# Antibody substitutions against a bacterial SnoaL-like domain-containing protein

The target, a bacterial SnoaL-like domain-containing protein: MSKLIIQKFITAANSYDTQTVLDLFATDAVIDDVSVGENFEGLAGIKKYITTFFFGYHTKTELLSLEHTETGKILAKVDFTGDFGHETGGLEFRFNEAGLITIINAFLD

The starting antibody Fv, numbered sequentially along its heavy (H:) and light (L:) chains: VH: QVQLVQSGAEVKKPGSSVKVSCKASGYFSRRMTISWVRQAPGQGLEYLGIIEIFKGKTNYNEKFKGRVTITADKSTSTAYMELSSLRSEDTAVYYCARGFMLEGRNIFSFFVWGQGTMVTVSS VL: DVVMTQSPLSLPVTLGQPASISCRSSQSLVDDDGDTLLYWFQQRPGQSPRRLIYKASNRSSGVPDRFSGSGSGTDFTLKISRVEAEDVGVYYCMQGISLTPTFGQGTKLEIK

The predicted pose of the binder on its target:
Amino acid sequence: MSKLIIQKFITAANSYDTQTVLDLFATDAVIDDVSVGENFEGLAGIKKYITTFFFGYHTKTELLSLEHTETGKILAKVDFTGDFGHETGGLEFRFNEAGLITIINAFLD
Amino acid sequence: QVQLVQSGAEVKKPGSSVKVSCKASGYFSRRMTISWVRQAPGQGLEYLGIIEIFKGKTNYNEKFKGRVTITADKSTSTAYMELSSLRSEDTAVYYCARGFMLEGRNIFSFFVWGQGTMVTVSS
Amino acid sequence: DVVMTQSPLSLPVTLGQPASISCRSSQSLVDDDGDTLLYWFQQRPGQSPRRLIYKASNRSSGVPDRFSGSGSGTDFTLKISRVEAEDVGVYYCMQGISLTPTFGQGTKLEIK
């Protein structure tokens, strides 16, 4: 169930558990963060993204709401707290048929 | 929408200084870097330096070291570039451009640019 | 400094025809992670530069698919499959591998 995978992602990211986070992604998955202006591709790109922007700032993520926006897309509204202070935004997830994450579109409010 | 809005045009005399501002509208990201790039009339693009907003760390093009100072005010999401000892060849449009830090390195992605600030240096 | 050399410097093109711009660096632009830190910018007359391509081949958001970047190491190409009137301007390559990014001289694209 996609909701359980998103919750597992947040829990693993909050625990700074790199391998558990990576195990949730398809090998060709992409994180696209508009605040950074780049795509982070494949497991190596996802690892760089998570270790830099989540772990490197000691980010704690709180899930505020989940919303199905289109078939196969789920928007997680989130609250980020870390070394940067406090920010809110969204993580829009897309999944393959195996239940692995294929795309995250990340943005800040 | 991420935007960079710069201060207005300046006319300066040789030997003076200019300070140009660059304000990030909407979202202020602490993972942001701001770089400064200039363009003399009819010429290409030339990098001046960079500031990492969160920690205030700077790096300058050696060509301009000693004349350029880049600062930031986190509370207003504004970066500043000050160029001293102005000469006629410093006449240019000065742009700010946004990048980010990855693993302690500046990434010069320049995915957002300010509108430019014309600085004219004339006697 | 890493030297970036563009050719041609002037590129007159007939509307609807393809265009190709070359960029060569004085050293490899591949970083320790295997990323190629080569970028392409478009500057339309009277406007700020706009990023077209990042990491040699990735199109920026909102850039039409008629633009493509290719190459590796030291030799890079920006292609426009069919030139439109709005493509008039100056195109710059840039390296981001060193502490001081440097730009090519620019290629002025004009409709003939």

All structures and binding outcomes here are computed predictions, not measurements.

## The light-chain framework

The first candidate, L:Tyr54→Asp, is predicted to weaken binding relative to the start. The tyrosine lies against target Glu38 and hydrogen-bonds to the backbone of target Asn39. The aspartate variant cannot be docked reliably, perhaps because it trades the ring for an acid beside another acid.

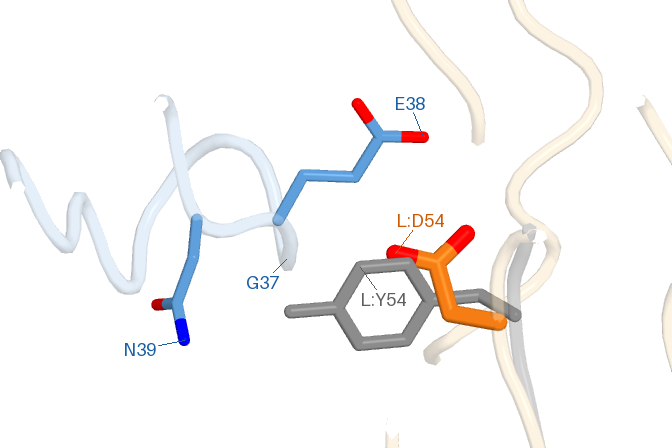
L:Tyr54→Asp overlaid on the earlier pose near target Glu38 and Asn39, with the old side chain gray, the new one orange and target residues blue. These views use one predicted model apiece and draw its polar contacts as dashes; the text goes by what most predictions agree on, which may be fewer bonds.

With L:Tyr54→Ala, predicted binding is also diminished, and the pose is again uncertain. Since alanine is uncharged, losing the tyrosine's contacts is the likelier explanation for both results.

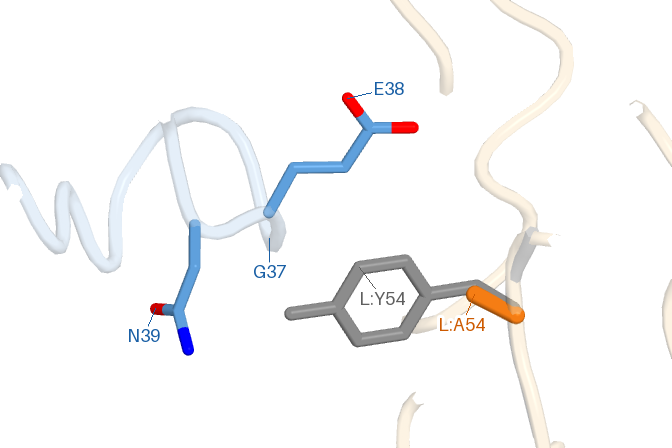
L:Tyr54→Ala overlaid on the earlier pose near target Glu38 and Asn39.

## The heavy-chain loops

The modelled effect of H:Tyr27→Ser, in CDR-H1, is strongly favorable. Tyrosine rests on target Leu108, whereas serine hydrogen-bonds to its backbone. H:Arg31 gains a bond to the target Phe53 backbone, and both it and H:Phe54 now meet target Phe84, suggesting that the smaller residue lets the loops settle closer. This becomes the best design so far, on which the next candidates are built.

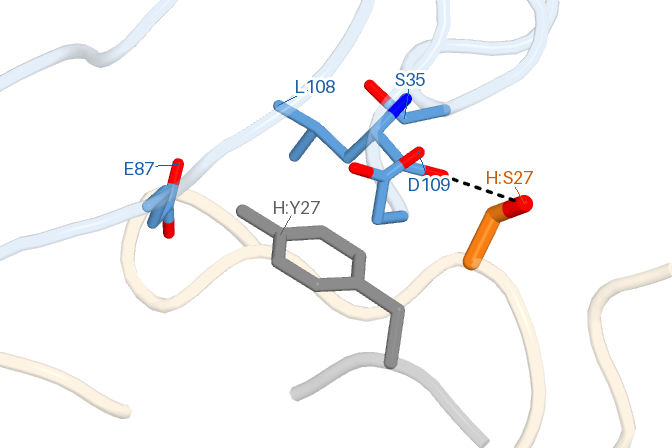
H:Tyr27→Ser near target Glu87, Leu108 and Asp109.

The candidate pairing H:Phe100→Asn with H:Glu103→Ser in CDR-H3 is expected to bind less strongly than the best design so far. The phenylalanine's packing across target Val36, Glu38, Phe40 and Phe53 gives way to a hydrogen bond with the Val36 backbone. H:103 loses its backbone bond to target Thr52, and L:Lys55 approaches the like-charged target Lys48. Either substitution could be responsible.

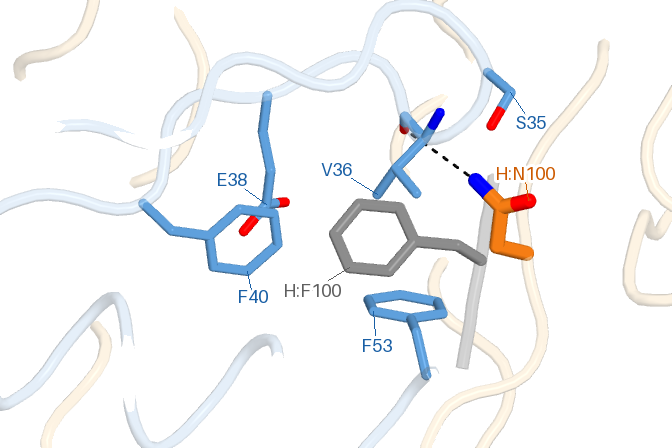
H:Phe100→Asn among target Val36, Glu38, Phe40 and Phe53.

As for H:Phe28→Ser, predicted binding ends up about the same. Either side chain at this CDR-H1 position only grazes target Glu87 and Leu108, and the substitution is not kept.

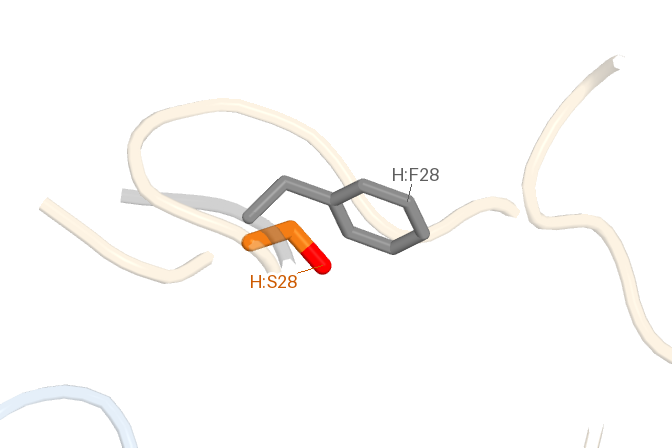
H:Phe28→Ser, with no target residue near enough to draw.

Further along the loop, H:Arg30→Lys leaves computed binding essentially as it is. Lysine gives up the packing and hydrogen bond with target Phe84 but preserves the bond from its own backbone to target Glu87. The side-chain contacts look dispensable, though arginine stays.

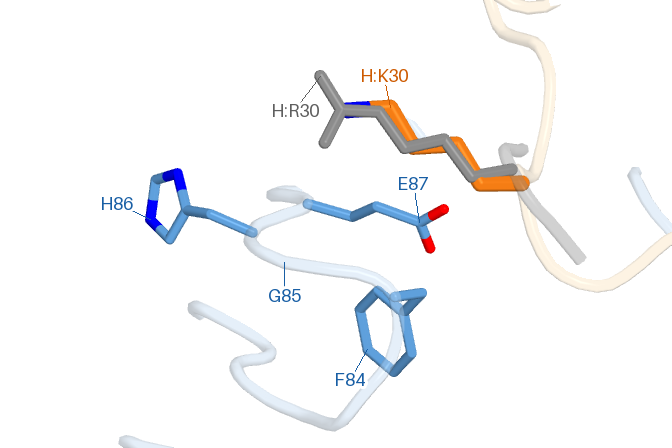
H:Arg30→Lys beside target Phe84 through Glu87.

Next is H:Phe54→Arg in CDR-H2, which diminishes predicted binding. Phenylalanine covers target Asp83 and Phe84, while arginine retains only Phe84 and forms no salt bridge with the aspartate. H:Arg31 also slips off Phe84, and L:Lys55 nears target Lys48. This patch seems to prefer a nonpolar partner.

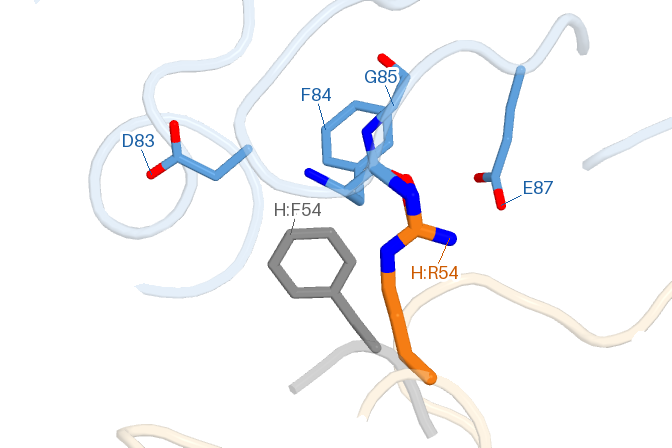
H:Phe54→Arg near target Asp83 and Phe84.

The computed effect of H:Arg31→Thr in CDR-H1 is detrimental. Arginine bonds to the target Phe53 backbone, lies against Tyr57 and Phe84, and forms a salt bridge with Glu87. Threonine touches Phe53 and Tyr57 but presumably lacks the reach and charge to do more. H:Arg30 also loses its bond to target Phe84.

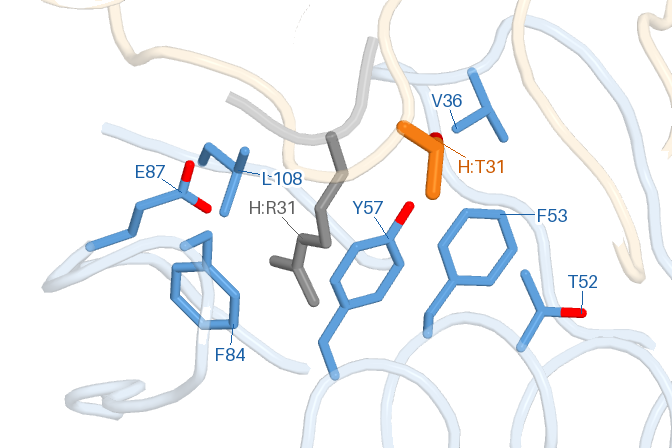
H:Arg31→Thr among target Phe53, Tyr57, Phe84 and Glu87.

## Around the target loop from Ser35 to Asn39

A candidate with both H:Arg98→Leu and H:Phe111→Val in CDR-H3 is predicted to bind far less strongly. The arginine normally hydrogen-bonds to the target Ser35 backbone, and the phenylalanine lies along Ser35, Val36 and Gly37. No dependable pose emerges without them, so they may hold this loop in register, though their contributions cannot be separated.

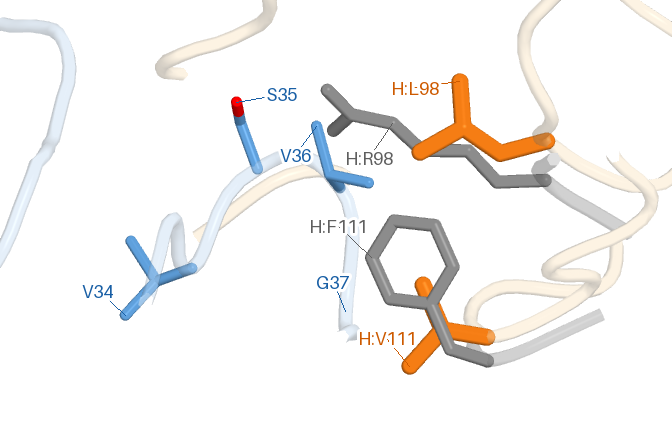
H:Arg98→Leu and H:Phe111→Val beside target Val34 through Gly37.

With H:Ser27→Asp and L:Tyr54→His together, modelled binding ends up much worse. Aspartate still touches target Leu108, and histidine target Glu38, but the hydrogen bonds to the Leu108 and Asn39 backbones disappear. Packing alone appears insufficient at one or both sites.

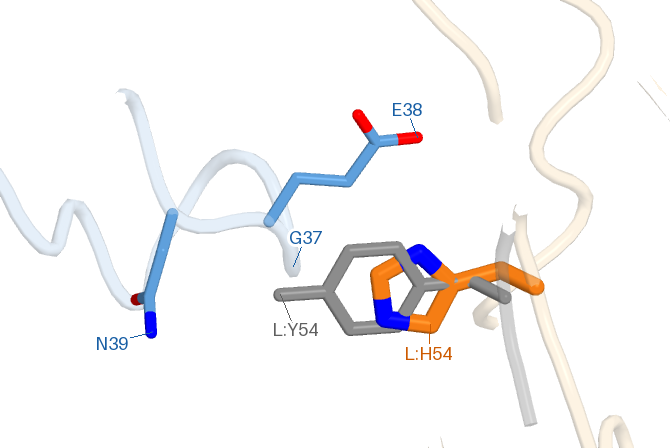
L:Tyr54→His near target Gly37, Glu38 and Asn39.

In CDR-L2, L:Lys55→Ser sharply weakens predicted binding. It removes the salt bridge to target Glu38, and the antibody's placement becomes uncertain. That charge pair probably helps anchor the light chain.

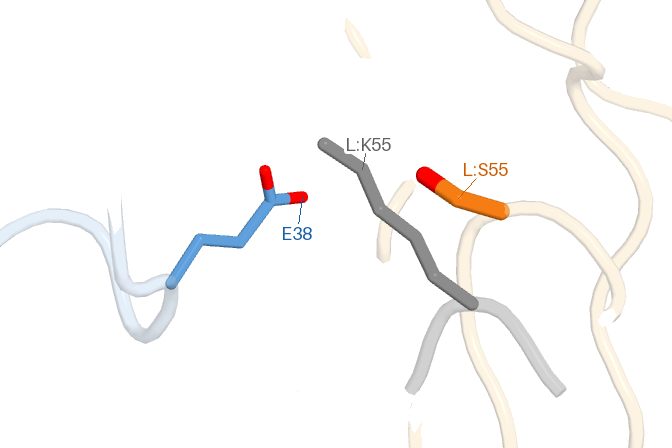
L:Lys55→Ser beside target Glu38.

## The heavy chain around target Phe84 and Glu87

Back in CDR-H1, H:Ser29→Ala diminishes computed binding. Both residues merely brush target Glu87 and Leu108, so direct contacts do not explain it. The cost may be indirect: H:Arg30 gains a salt bridge to target Glu87 but loses its bond to Phe84, and H:Glu103 loses its bond to target Thr52.

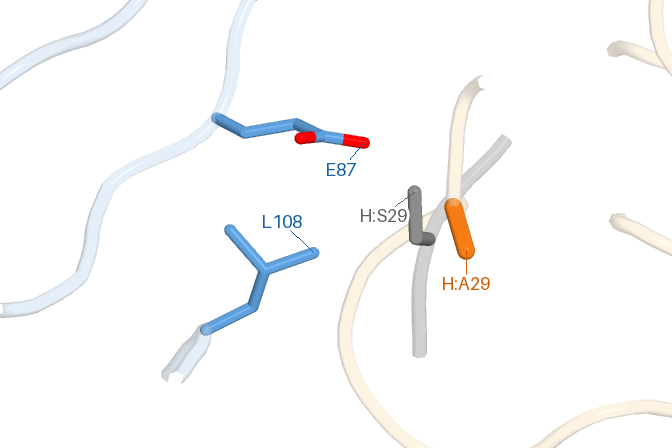
H:Ser29→Ala near target Glu87 and Leu108.

The predicted effect of H:Phe54→Val is favorable. Valine keeps the contacts with target Asp83 and Phe84 and adds Tyr57. H:Glu52 also comes to rest on Tyr57, and framework H:Lys74 bonds to the target Asp83 backbone. A compact nonpolar residue seems to allow a closer fit than either the ring or the long arginine. This is now the best design so far.

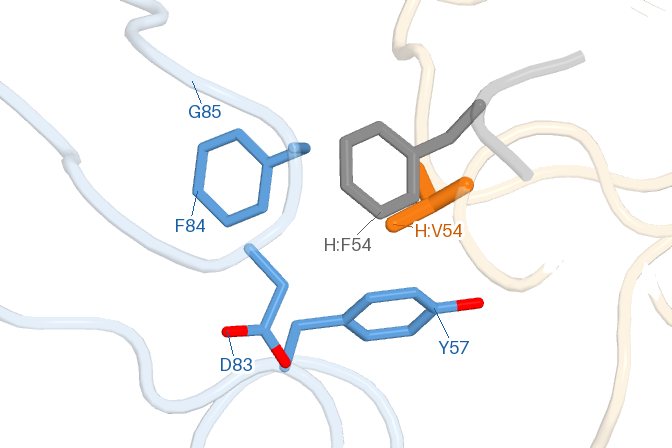
H:Phe54→Val among target Tyr57, Asp83 and Phe84.

On that background, the candidate combining H:Arg31→His and H:Glu103→Asn is expected to bind far less strongly. Histidine holds none of the arginine's contacts, which by now include a hydrogen bond to target Thr59. H:Ser27 loses its bond to target Leu108, and H:Glu52 leaves target Tyr57. New bonds from H:Asn103 to target Thr52, and new packing of H:Arg30 against target Phe80, Glu87 and Leu108, evidently do not compensate. Neither substitution is tested alone.

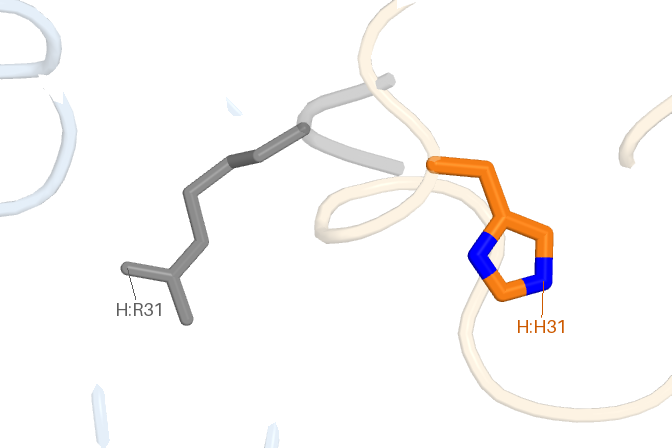
H:Arg31→His with the old binder overlaid on the new pose and no target residue near enough to draw.

As for H:Arg31→Val, the antibody is predicted to bind worse. Valine sits against target Phe53, Tyr57 and Phe84 but cannot supply the hydrogen bonds or the Glu87 salt bridge. As with threonine, touching the aromatic rings appears to be only part of the job.

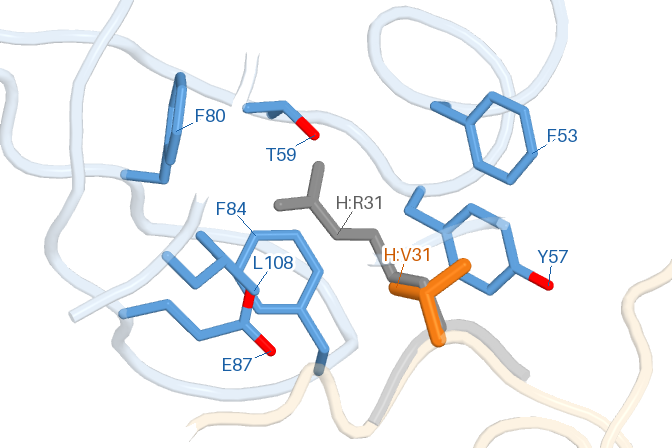
H:Arg31→Val among target Phe53, Tyr57, Thr59, Phe84 and Glu87.

Together, H:Phe28→Ser in CDR-H1 and H:Asn106→Phe in CDR-H3 strengthen predicted binding, and both are carried forward. The contacts do not say why: before and after, H:28 only skims target Leu108 and H:106 has no persistent partner on the target. The serine alone is neutral on an earlier background, which hints at the phenylalanine or the combination without settling it.

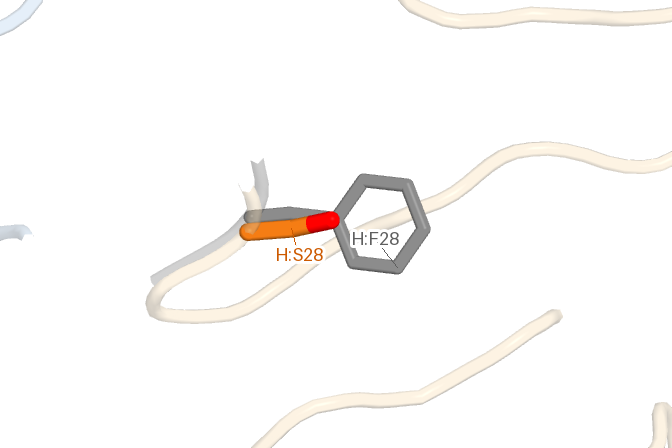
H:Phe28→Ser, with no target residue within drawing distance.

With H:Arg30→Asn, computed binding is about unchanged. Asparagine reproduces the arginine's contacts with target Phe84 and Glu87, so a positive charge seems unnecessary here. The substitution is not kept.

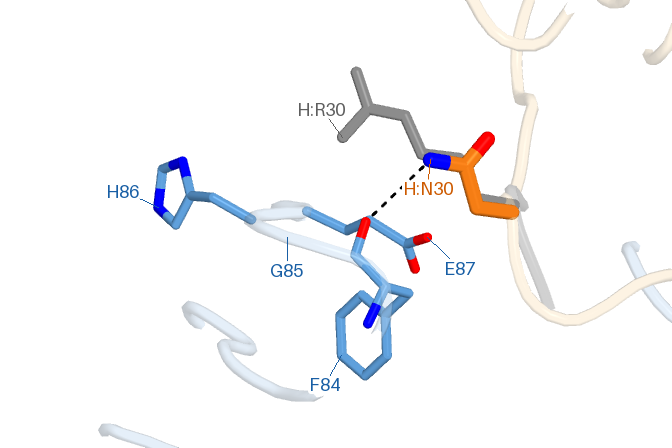
H:Arg30→Asn beside target Phe84 through Glu87.

## The interface as a whole

The best design overall carries H:Tyr27→Ser, H:Phe28→Ser, H:Phe54→Val and H:Asn106→Phe. It has a confidently modelled interface and is predicted to bind far better than the start.

Its sequence: VH: QVQLVQSGAEVKKPGSSVKVSCKASGSSSRRMTISWVRQAPGQGLEYLGIIEIVKGKTNYNEKFKGRVTITADKSTSTAYMELSSLRSEDTAVYYCARGFMLEGRFIFSFFVWGQGTMVTVSS VL: DVVMTQSPLSLPVTLGQPASISCRSSQSLVDDDGDTLLYWFQQRPGQSPRRLIYKASNRSSGVPDRFSGSGSGTDFTLKISRVEAEDVGVYYCMQGISLTPTFGQGTKLEIK

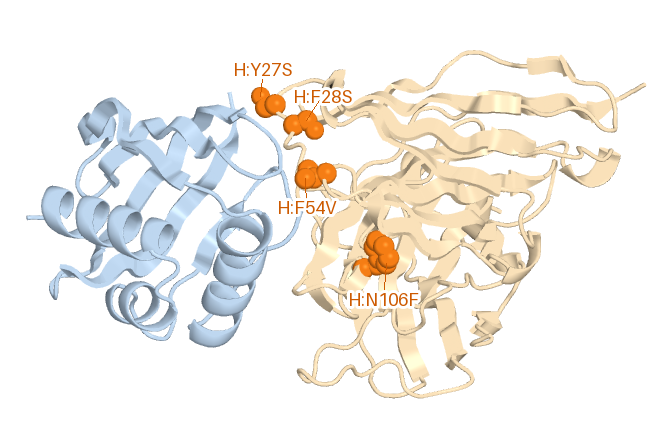
The final complex, with the target pale blue, the antibody pale orange and side chains that differ from the start as orange spheres.

The predictions favor a small hydrogen-bonding residue at H:27 for the target Leu108 backbone, and a compact nonpolar one at H:54 against target Tyr57, Asp83 and Phe84. At H:31 they favor arginine, which combines packing against aromatic rings with hydrogen bonds and a salt bridge to target Glu87. Serine is preferred to alanine at H:29, while H:30 tolerates lysine or asparagine.

Along the target loop from Ser35 to Phe40, they favor tyrosine at L:54 and lysine at L:55, both engaging target Glu38. H:Arg98 and the aromatic H:Phe100 and H:Phe111 also look worth keeping, though that evidence comes from paired substitutions. L:Asp33 and L:Asp35 pair with target Lys48 but are untested. The changes to avoid, by these predictions, are bulky residues at H:27 or H:54, shorter replacements for H:Arg31, and removing the ring or the positive charge beside target Glu38.